# Substitutions in an antibody Fv against a bacterial DUF4926 protein

A phenylalanine at the very end of the target sequence offered the only aromatic ring in the binding site, alongside three arginines and a patch of valines and methionine. The target was a bacterial DUF4926 domain-containing protein, and the binder was an antibody Fv. All structures and binding outcomes described here were predicted from modeled complexes, not measured.

Target sequence: MMCELDRVVLVRDLPEHGLEAGDVGTVVHVYGEGEGYEVEFVGGEGETVAVITLGPEDIRPMRF

Starting design: VH: QVQLVQSGAEVKKPGASVKVSCKASGYTFSKYATHWVRQAPGQGLEWMGYIDLRYDTLKYNEKFRGKATMTSDTSASTAYMELSSLRSDDTAVYYCARHNIVTAAMDYWGQGTTVTVSS VL: DIVMTQSPSTLSASVGDRVTITCKASQDIDDALAWYQQKPGKAPKLLISDADTLQSGVPSRFSGSGSGTEFTLTISSLQPDDFATYFCQQSEGLPLTFGQGTKLEIK

Binder residues are labeled HC (heavy chain) or LC (light chain), and unlabeled residues belong to the target. Numbering is sequential along each chain. Each candidate was made from, and compared with, the best design so far, called the parent.

## HC Ile52, HC Asp99 and LC Tyr96

The first candidate carried isoleucine in place of HC Asp52, aspartate in place of HC His99 and tyrosine in place of LC Leu96. HC Asp52 had no steady contact, the other two lay against Phe64, and the histidine also hydrogen-bonded to the Arg63 backbone.

With these substitutions, the binder was predicted to bind worse. Its placement on the target was too uncertain to explain why.

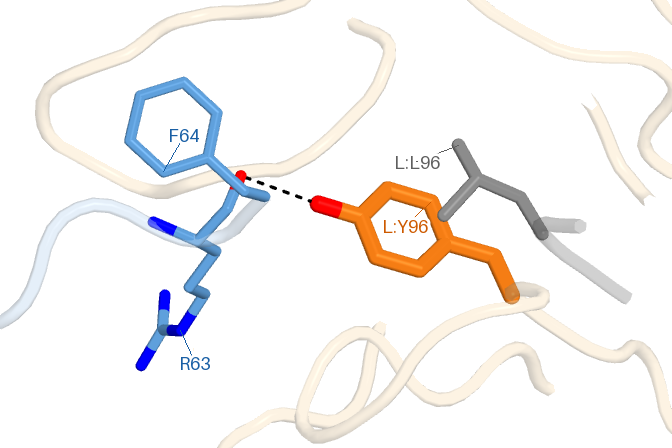
Tyrosine (orange) in place of LC Leu96 (gray), with target Arg63 and Phe64 (blue). Throughout, dashed lines are the polar contacts of just the one model drawn; the text follows the consensus of the predictions, so the two can differ.

## HC Glu55 and HC Asp104

Glutamate went in place of HC Tyr55, which had rested on Val24 and Met62 from CDR-H2, and aspartate in place of HC Ala104, which had touched Arg63 from CDR-H3.

The predicted hold on the target tightened greatly, and this candidate became the parent. HC Glu55 formed a salt bridge with Arg7 and still touched Met62, while HC Asp104 bridged Arg60 and Arg63 and met Phe64. Pairing carboxylates with all three arginines probably outweighed the loss of two LC salt bridges.

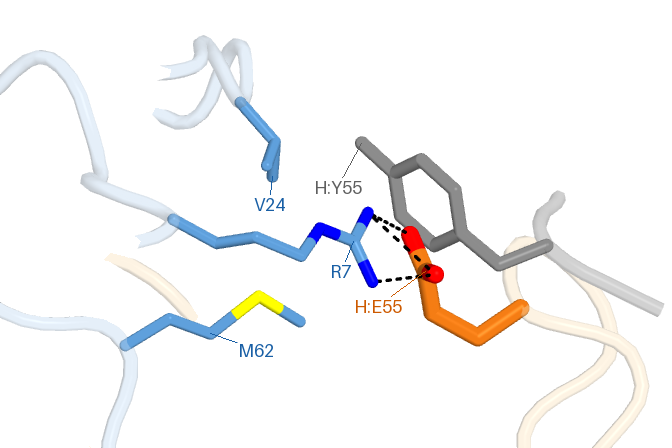
Glutamate in place of HC Tyr55, with target Arg7, Val24 and Met62.

## HC Leu101, HC Ser103 and LC Ile91

This candidate had leucine in place of HC Ile101, serine in place of HC Thr103 and isoleucine in place of LC Ser91. HC Ile101, in CDR-H3, had contacted Val9 and Gly22 and made a backbone hydrogen bond to Arg60; the others only grazed the target.

Predicted binding rose, and all three were carried forward. HC Leu101 lay against Val9 and Met62, LC Ile91 reached Phe64 from CDR-L3, and LC Asp50 regained its bridge to Arg60. Better nonpolar packing was a likely cause.

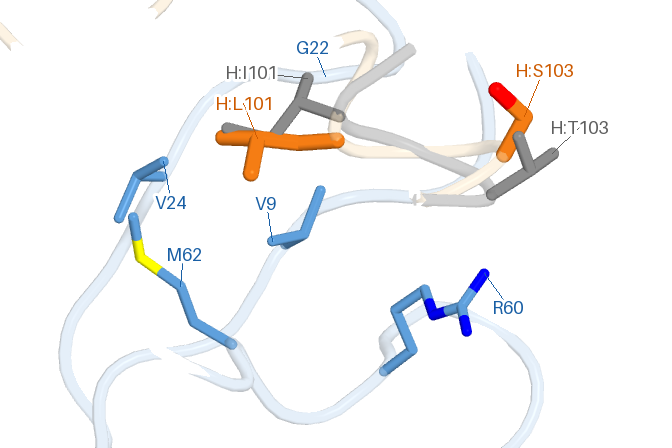
Leucine in place of HC Ile101 and serine in place of HC Thr103, with target Val9, Gly22, Arg60 and Met62.

## HC Asp103 and LC Asp32

Aspartates went in place of HC Ser103, which had brushed Arg60, and LC Ala32, which had leaned on Arg63 from CDR-L1.

The candidate was expected to bind worse than the parent. LC Asp32 bridged Arg63, but LC Asp31 stopped doing so, and HC Asp103 found no firm partner. The added charge apparently just traded one bridge for another.

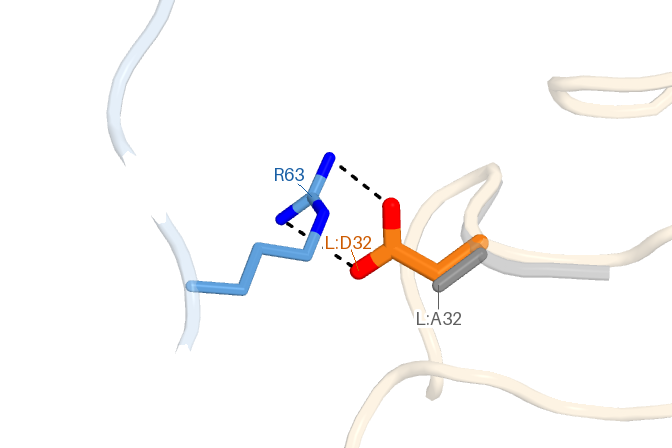
Aspartate in place of LC Ala32, with target Arg63.

## HC Ile101

Isoleucine returned in place of HC Leu101, which had contacted Val9 and Met62.

With this substitution alone, the modeled hold loosened. Isoleucine touched both residues and Gly22 as well, so lost contacts were not the explanation. Leucine, branching farther from the backbone, may have fitted more comfortably.

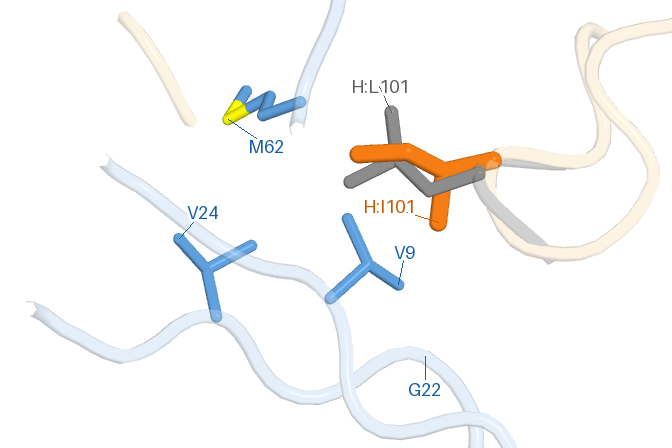
Isoleucine in place of HC Leu101, with target Val9, Gly22 and Met62.

## HC Gly56, HC Val101 and LC Leu91

Glycine stood in place of HC Asp56, which had no steady partner; valine in place of HC Leu101, which lay on Val9 and Met62; and leucine in place of LC Ile91, which met Phe64.

Computed binding fell. HC Val101 contacted Ala21 and Gly22 instead, with a backbone hydrogen bond to Arg60, and LC Leu91 only skimmed Arg63 and Phe64. Poorer packing at both nonpolar sites may have contributed.

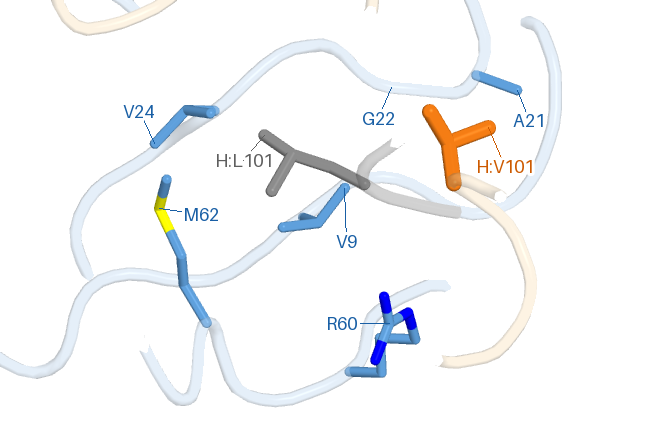
Valine in place of HC Leu101, with target Val9, Ala21, Gly22, Arg60 and Met62.

## LC Leu91 and LC His96

Two CDR-L3 contacts with Phe64 changed together, with leucine in place of LC Ile91 and histidine in place of LC Leu96.

The binder was predicted to bind far worse. LC Leu91 merely brushed Arg63, and the more polar LC His96 scarcely reached Phe64. The ring had probably lost much of its hydrophobic cover.

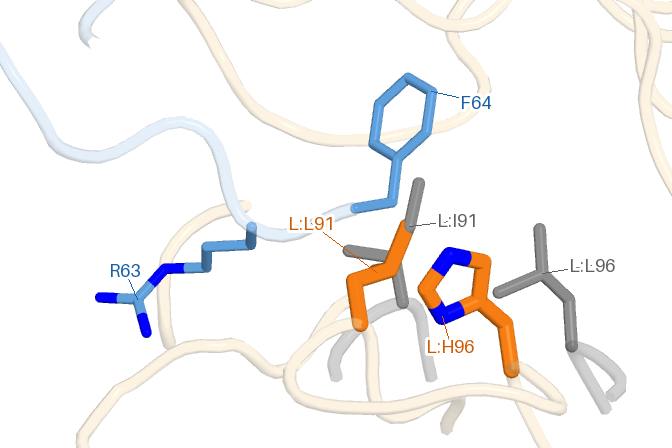
Leucine in place of LC Ile91 and histidine in place of LC Leu96, with target Arg63 and Phe64.

## HC Thr101, HC Gln103 and LC Gln32

Threonine went in place of HC Leu101, the partner of Val9 and Met62. Glutamines went in place of HC Ser103, which grazed Arg60, and LC Ala32, which touched Arg63.

The predicted hold loosened sharply. LC Gln32 hydrogen-bonded to Arg63, while LC Asp31 lost its bridge. HC Thr101 kept both contacts, but setting a hydroxyl against nonpolar surface may have been costly.

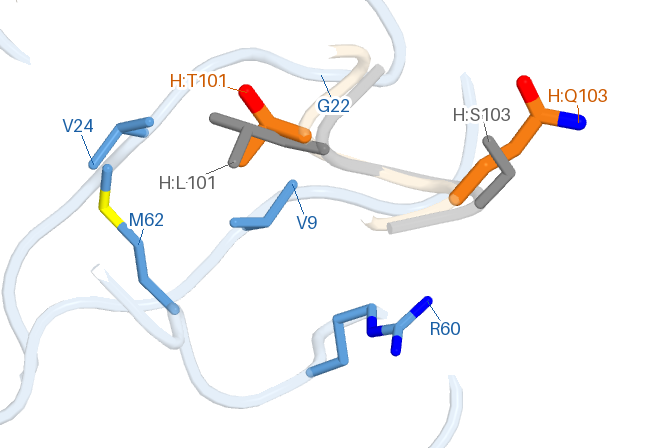
Threonine in place of HC Leu101 and glutamine in place of HC Ser103, with target Val9, Arg60 and Met62.

## HC Ile103

The sole substitution was isoleucine in place of HC Ser103, a CDR-H3 residue in glancing contact with Arg60.

Modeled binding rose, and this candidate became the parent. The isoleucine still only grazed Arg60; elsewhere, HC His35 met Phe64 and HC Arg54 eased off Val24. Direct contact did not explain the gain, which may have come from a shift in the loop.

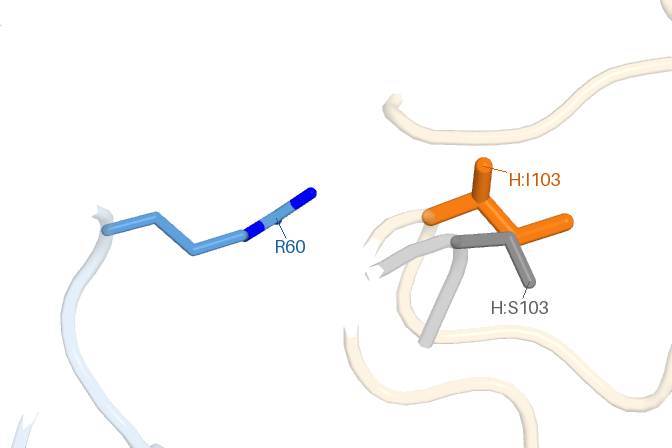
Isoleucine in place of HC Ser103, with target Arg60.

## HC Ile54, LC Glu50 and LC Met94

This candidate had isoleucine in place of HC Arg54, glutamate in place of LC Asp50 and methionine in place of LC Leu94. The old residues had, respectively, skimmed Gly22 and Val24, bridged Arg60 and rested on Phe64.

It was expected to bind worse. HC Ile54 settled on Val24 and LC Glu50 kept the bridge, but LC Met94 hardly touched Phe64, whose backbone also lost a hydrogen bond from HC Tyr50. The losses at Phe64 likely dominated.

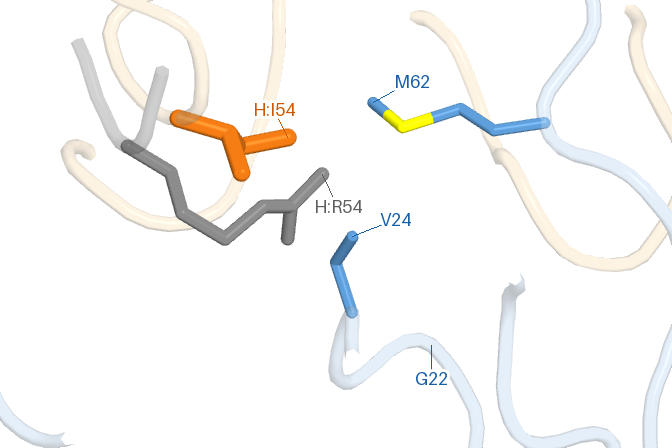
Isoleucine in place of HC Arg54, with target Gly22, Val24 and Met62.

## LC Ser50 and LC Asp94

Serine went in place of LC Asp50, the CDR-L2 partner of Arg60, and aspartate in place of LC Leu94, which lay against Phe64.

The computed hold loosened greatly. Neither new residue made steady contact, and Phe64 also lost its HC Tyr50 hydrogen bond and its packing with HC His35 and LC Ile91. Both the missing salt bridge and a charge near the ring could have been responsible.

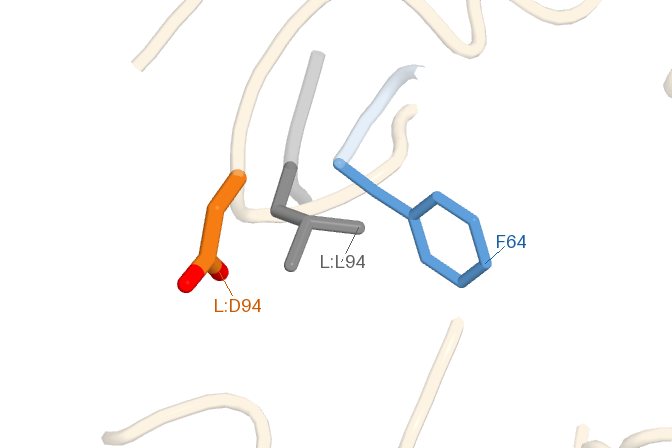
Aspartate in place of LC Leu94, with target Phe64.

## LC Asp92 and LC Val94

Aspartate stood in place of LC Glu92, which had bridged Arg63, and valine in place of LC Leu94, which had contacted Phe64.

Predicted binding stayed about level, and the parent was kept. Both shorter side chains preserved those contacts, suggesting that chemical character mattered more here than exact length.

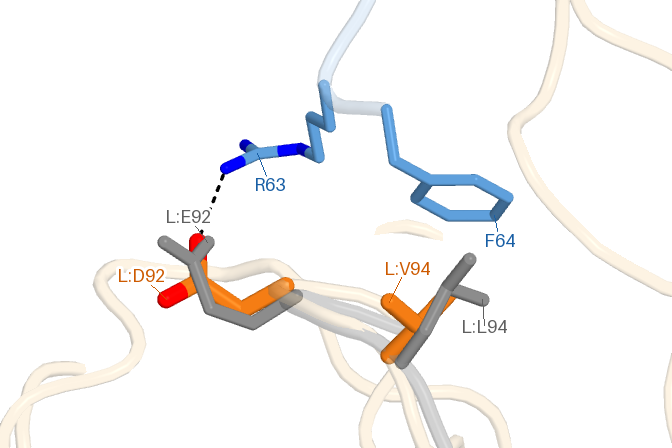
Aspartate in place of LC Glu92 and valine in place of LC Leu94, with target Arg63 and Phe64.

## HC Met54, HC Phe101 and LC Phe91

Methionine went in place of HC Arg54, which had brushed Gly22 and Val24. Phenylalanines went in place of HC Leu101, on Val9, and LC Ile91, on Phe64.

The candidate was predicted to bind worse. HC Met54 remained marginal, HC Phe101 touched Val9 and Met62, and LC Phe91 met Phe64, which lost contact with HC His35. The rings may have been too bulky, though the contacts did not establish this.

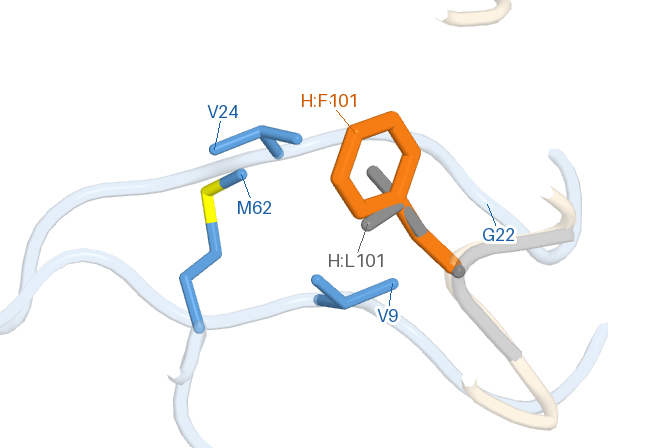
Phenylalanine in place of HC Leu101, with target Val9 and Met62.

## HC Thr55 and LC Glu32

Threonine stood in place of HC Glu55, which had bridged Arg7 and lain across Val24 and Met62, and glutamate in place of LC Ala32, which touched Arg63.

The modeled hold loosened. HC Thr55 kept its neighbors but could form no salt bridge. LC Glu32 bridged Arg60 and Arg63, while HC Asp104 and LC Asp31 lost their bridges to Arg63, as though the acids competed for it.

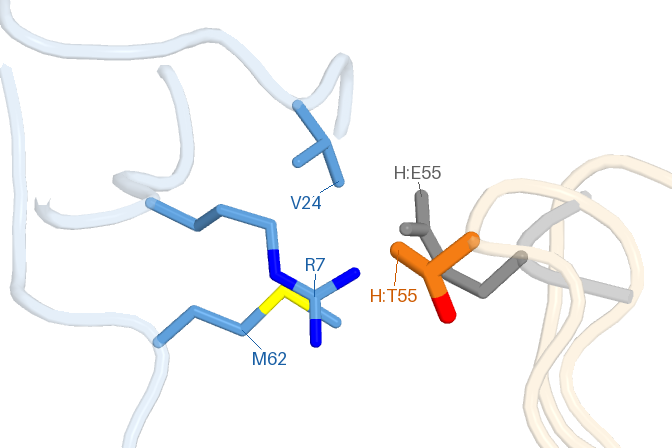
Threonine in place of HC Glu55, with target Arg7, Val24 and Met62.

## HC Glu57

Glutamate went in place of HC Thr57, a CDR-H2 residue without lasting target contact.

Computed binding stayed roughly level, so the substitution was not carried forward. HC Glu57 bridged Arg7, but HC Tyr50 lost its hydrogen bond to Phe64. With HC Glu55 already serving Arg7, a second acid perhaps added little.

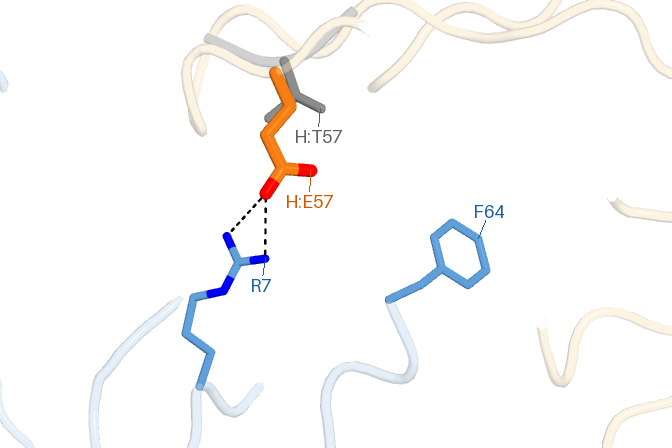
Glutamate in place of HC Thr57, with target Arg7 and Phe64.

## HC Tyr55 and HC Gly102

Tyrosine returned in place of HC Glu55, the partner of Arg7, Val24 and Met62. Glycine went in place of HC Val102, which had contacted Val11 and Ala21 and made a backbone hydrogen bond to Arg60.

The binder was expected to bind worse. HC Tyr55 lay on Val24 and hydrogen-bonded to its backbone, while HC Gly102 made only faint contacts. Losing the Arg7 bridge, the valine's contacts or both was the likely cause.

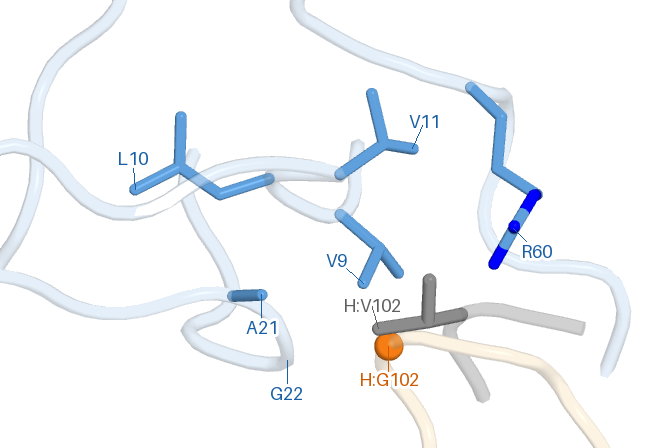
Glycine in place of HC Val102, with target Val11, Ala21 and Arg60.

## HC Ala101, HC Asn104 and LC Leu50

This candidate carried alanine in place of HC Leu101, asparagine in place of HC Asp104 and leucine in place of LC Asp50. HC Leu101 had touched Val9, both aspartates had bridged Arg60, and HC Asp104 had also bridged Arg63.

The predicted hold loosened markedly. HC Ala101 touched Val9 and Met62, HC Asn104 touched Arg63 and LC Leu50 touched Arg60. These neutral contacts apparently could not replace the salt bridges.

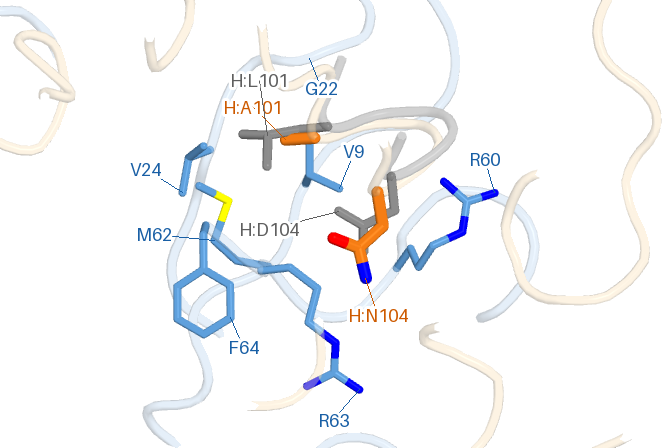
Alanine in place of HC Leu101 and asparagine in place of HC Asp104, with target Val9, Arg60, Met62 and Arg63.

## HC Val101 and HC Ala104

Valine went in place of HC Leu101, which rested on Val9, and alanine in place of HC Asp104, which bridged Arg60 and Arg63.

Modeled binding fell steeply. HC Val101 met Val9 and Gly22, HC Ala104 simply lay against Arg63, and contacts around Phe64 rearranged. The missing carboxylate probably mattered, though its effect was not separated from the valine's.

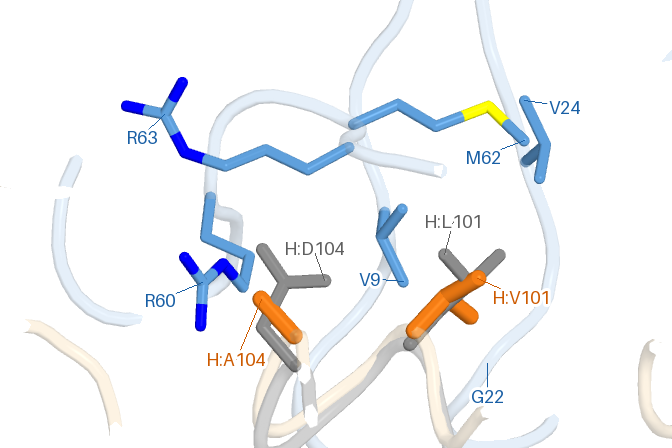
Valine in place of HC Leu101 and alanine in place of HC Asp104, with target Val9, Gly22, Arg60 and Arg63.

## HC Glu55, Leu101, Ile103 and Asp104 with LC Ile91

The best design carried these five substitutions. It was predicted to bind far better than the starting design, and its interface was modeled with confidence.

Final design: VH: QVQLVQSGAEVKKPGASVKVSCKASGYTFSKYATHWVRQAPGQGLEWMGYIDLREDTLKYNEKFRGKATMTSDTSASTAYMELSSLRSDDTAVYYCARHNLVIDAMDYWGQGTTVTVSS VL: DIVMTQSPSTLSASVGDRVTITCKASQDIDDALAWYQQKPGKAPKLLISDADTLQSGVPSRFSGSGSGTEFTLTISSLQPDDFATYFCQQIEGLPLTFGQGTKLEIK

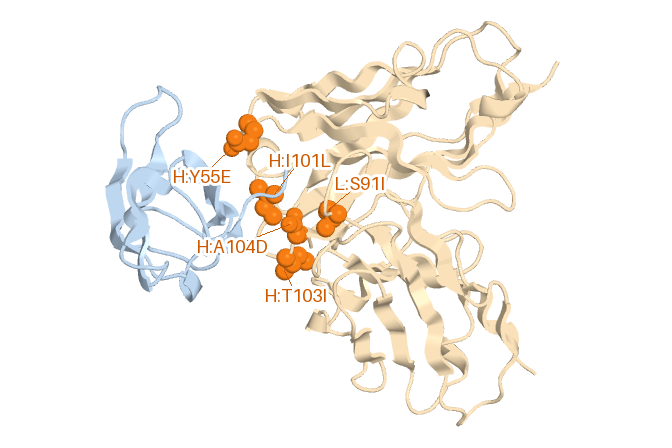
The whole final complex, with the target pale blue, the binder pale orange and side chains differing from the start as orange spheres.

The predictions favored acidic partners for the target's arginines: HC Glu55 for Arg7, HC Asp104 for both Arg60 and Arg63, LC Asp50 for Arg60, and LC Asp31 and either acid at LC 92 for Arg63. Further acids aimed at already paired arginines brought no predicted gain, and every candidate that enlarged LC Ala32 fared worse.

They also favored surrounding Phe64 with aliphatic side chains (LC Ile91, leucine or valine at LC 94, and LC Leu96) together with the rings of HC His35, HC Tyr50 and HC His99. In CDR-H3, the preferred design set HC Leu101 on Val9 and HC Val102 on Val11 and Ala21. Single substitutions supported leucine over isoleucine at HC 101, and isoleucine over serine at HC 103.

The combined substitutions, though harder to apportion, argued against removing the paired acids, placing polar side chains at LC 94 or LC 96, or exchanging HC Leu101 and LC Ile91 for residues of another size or branching.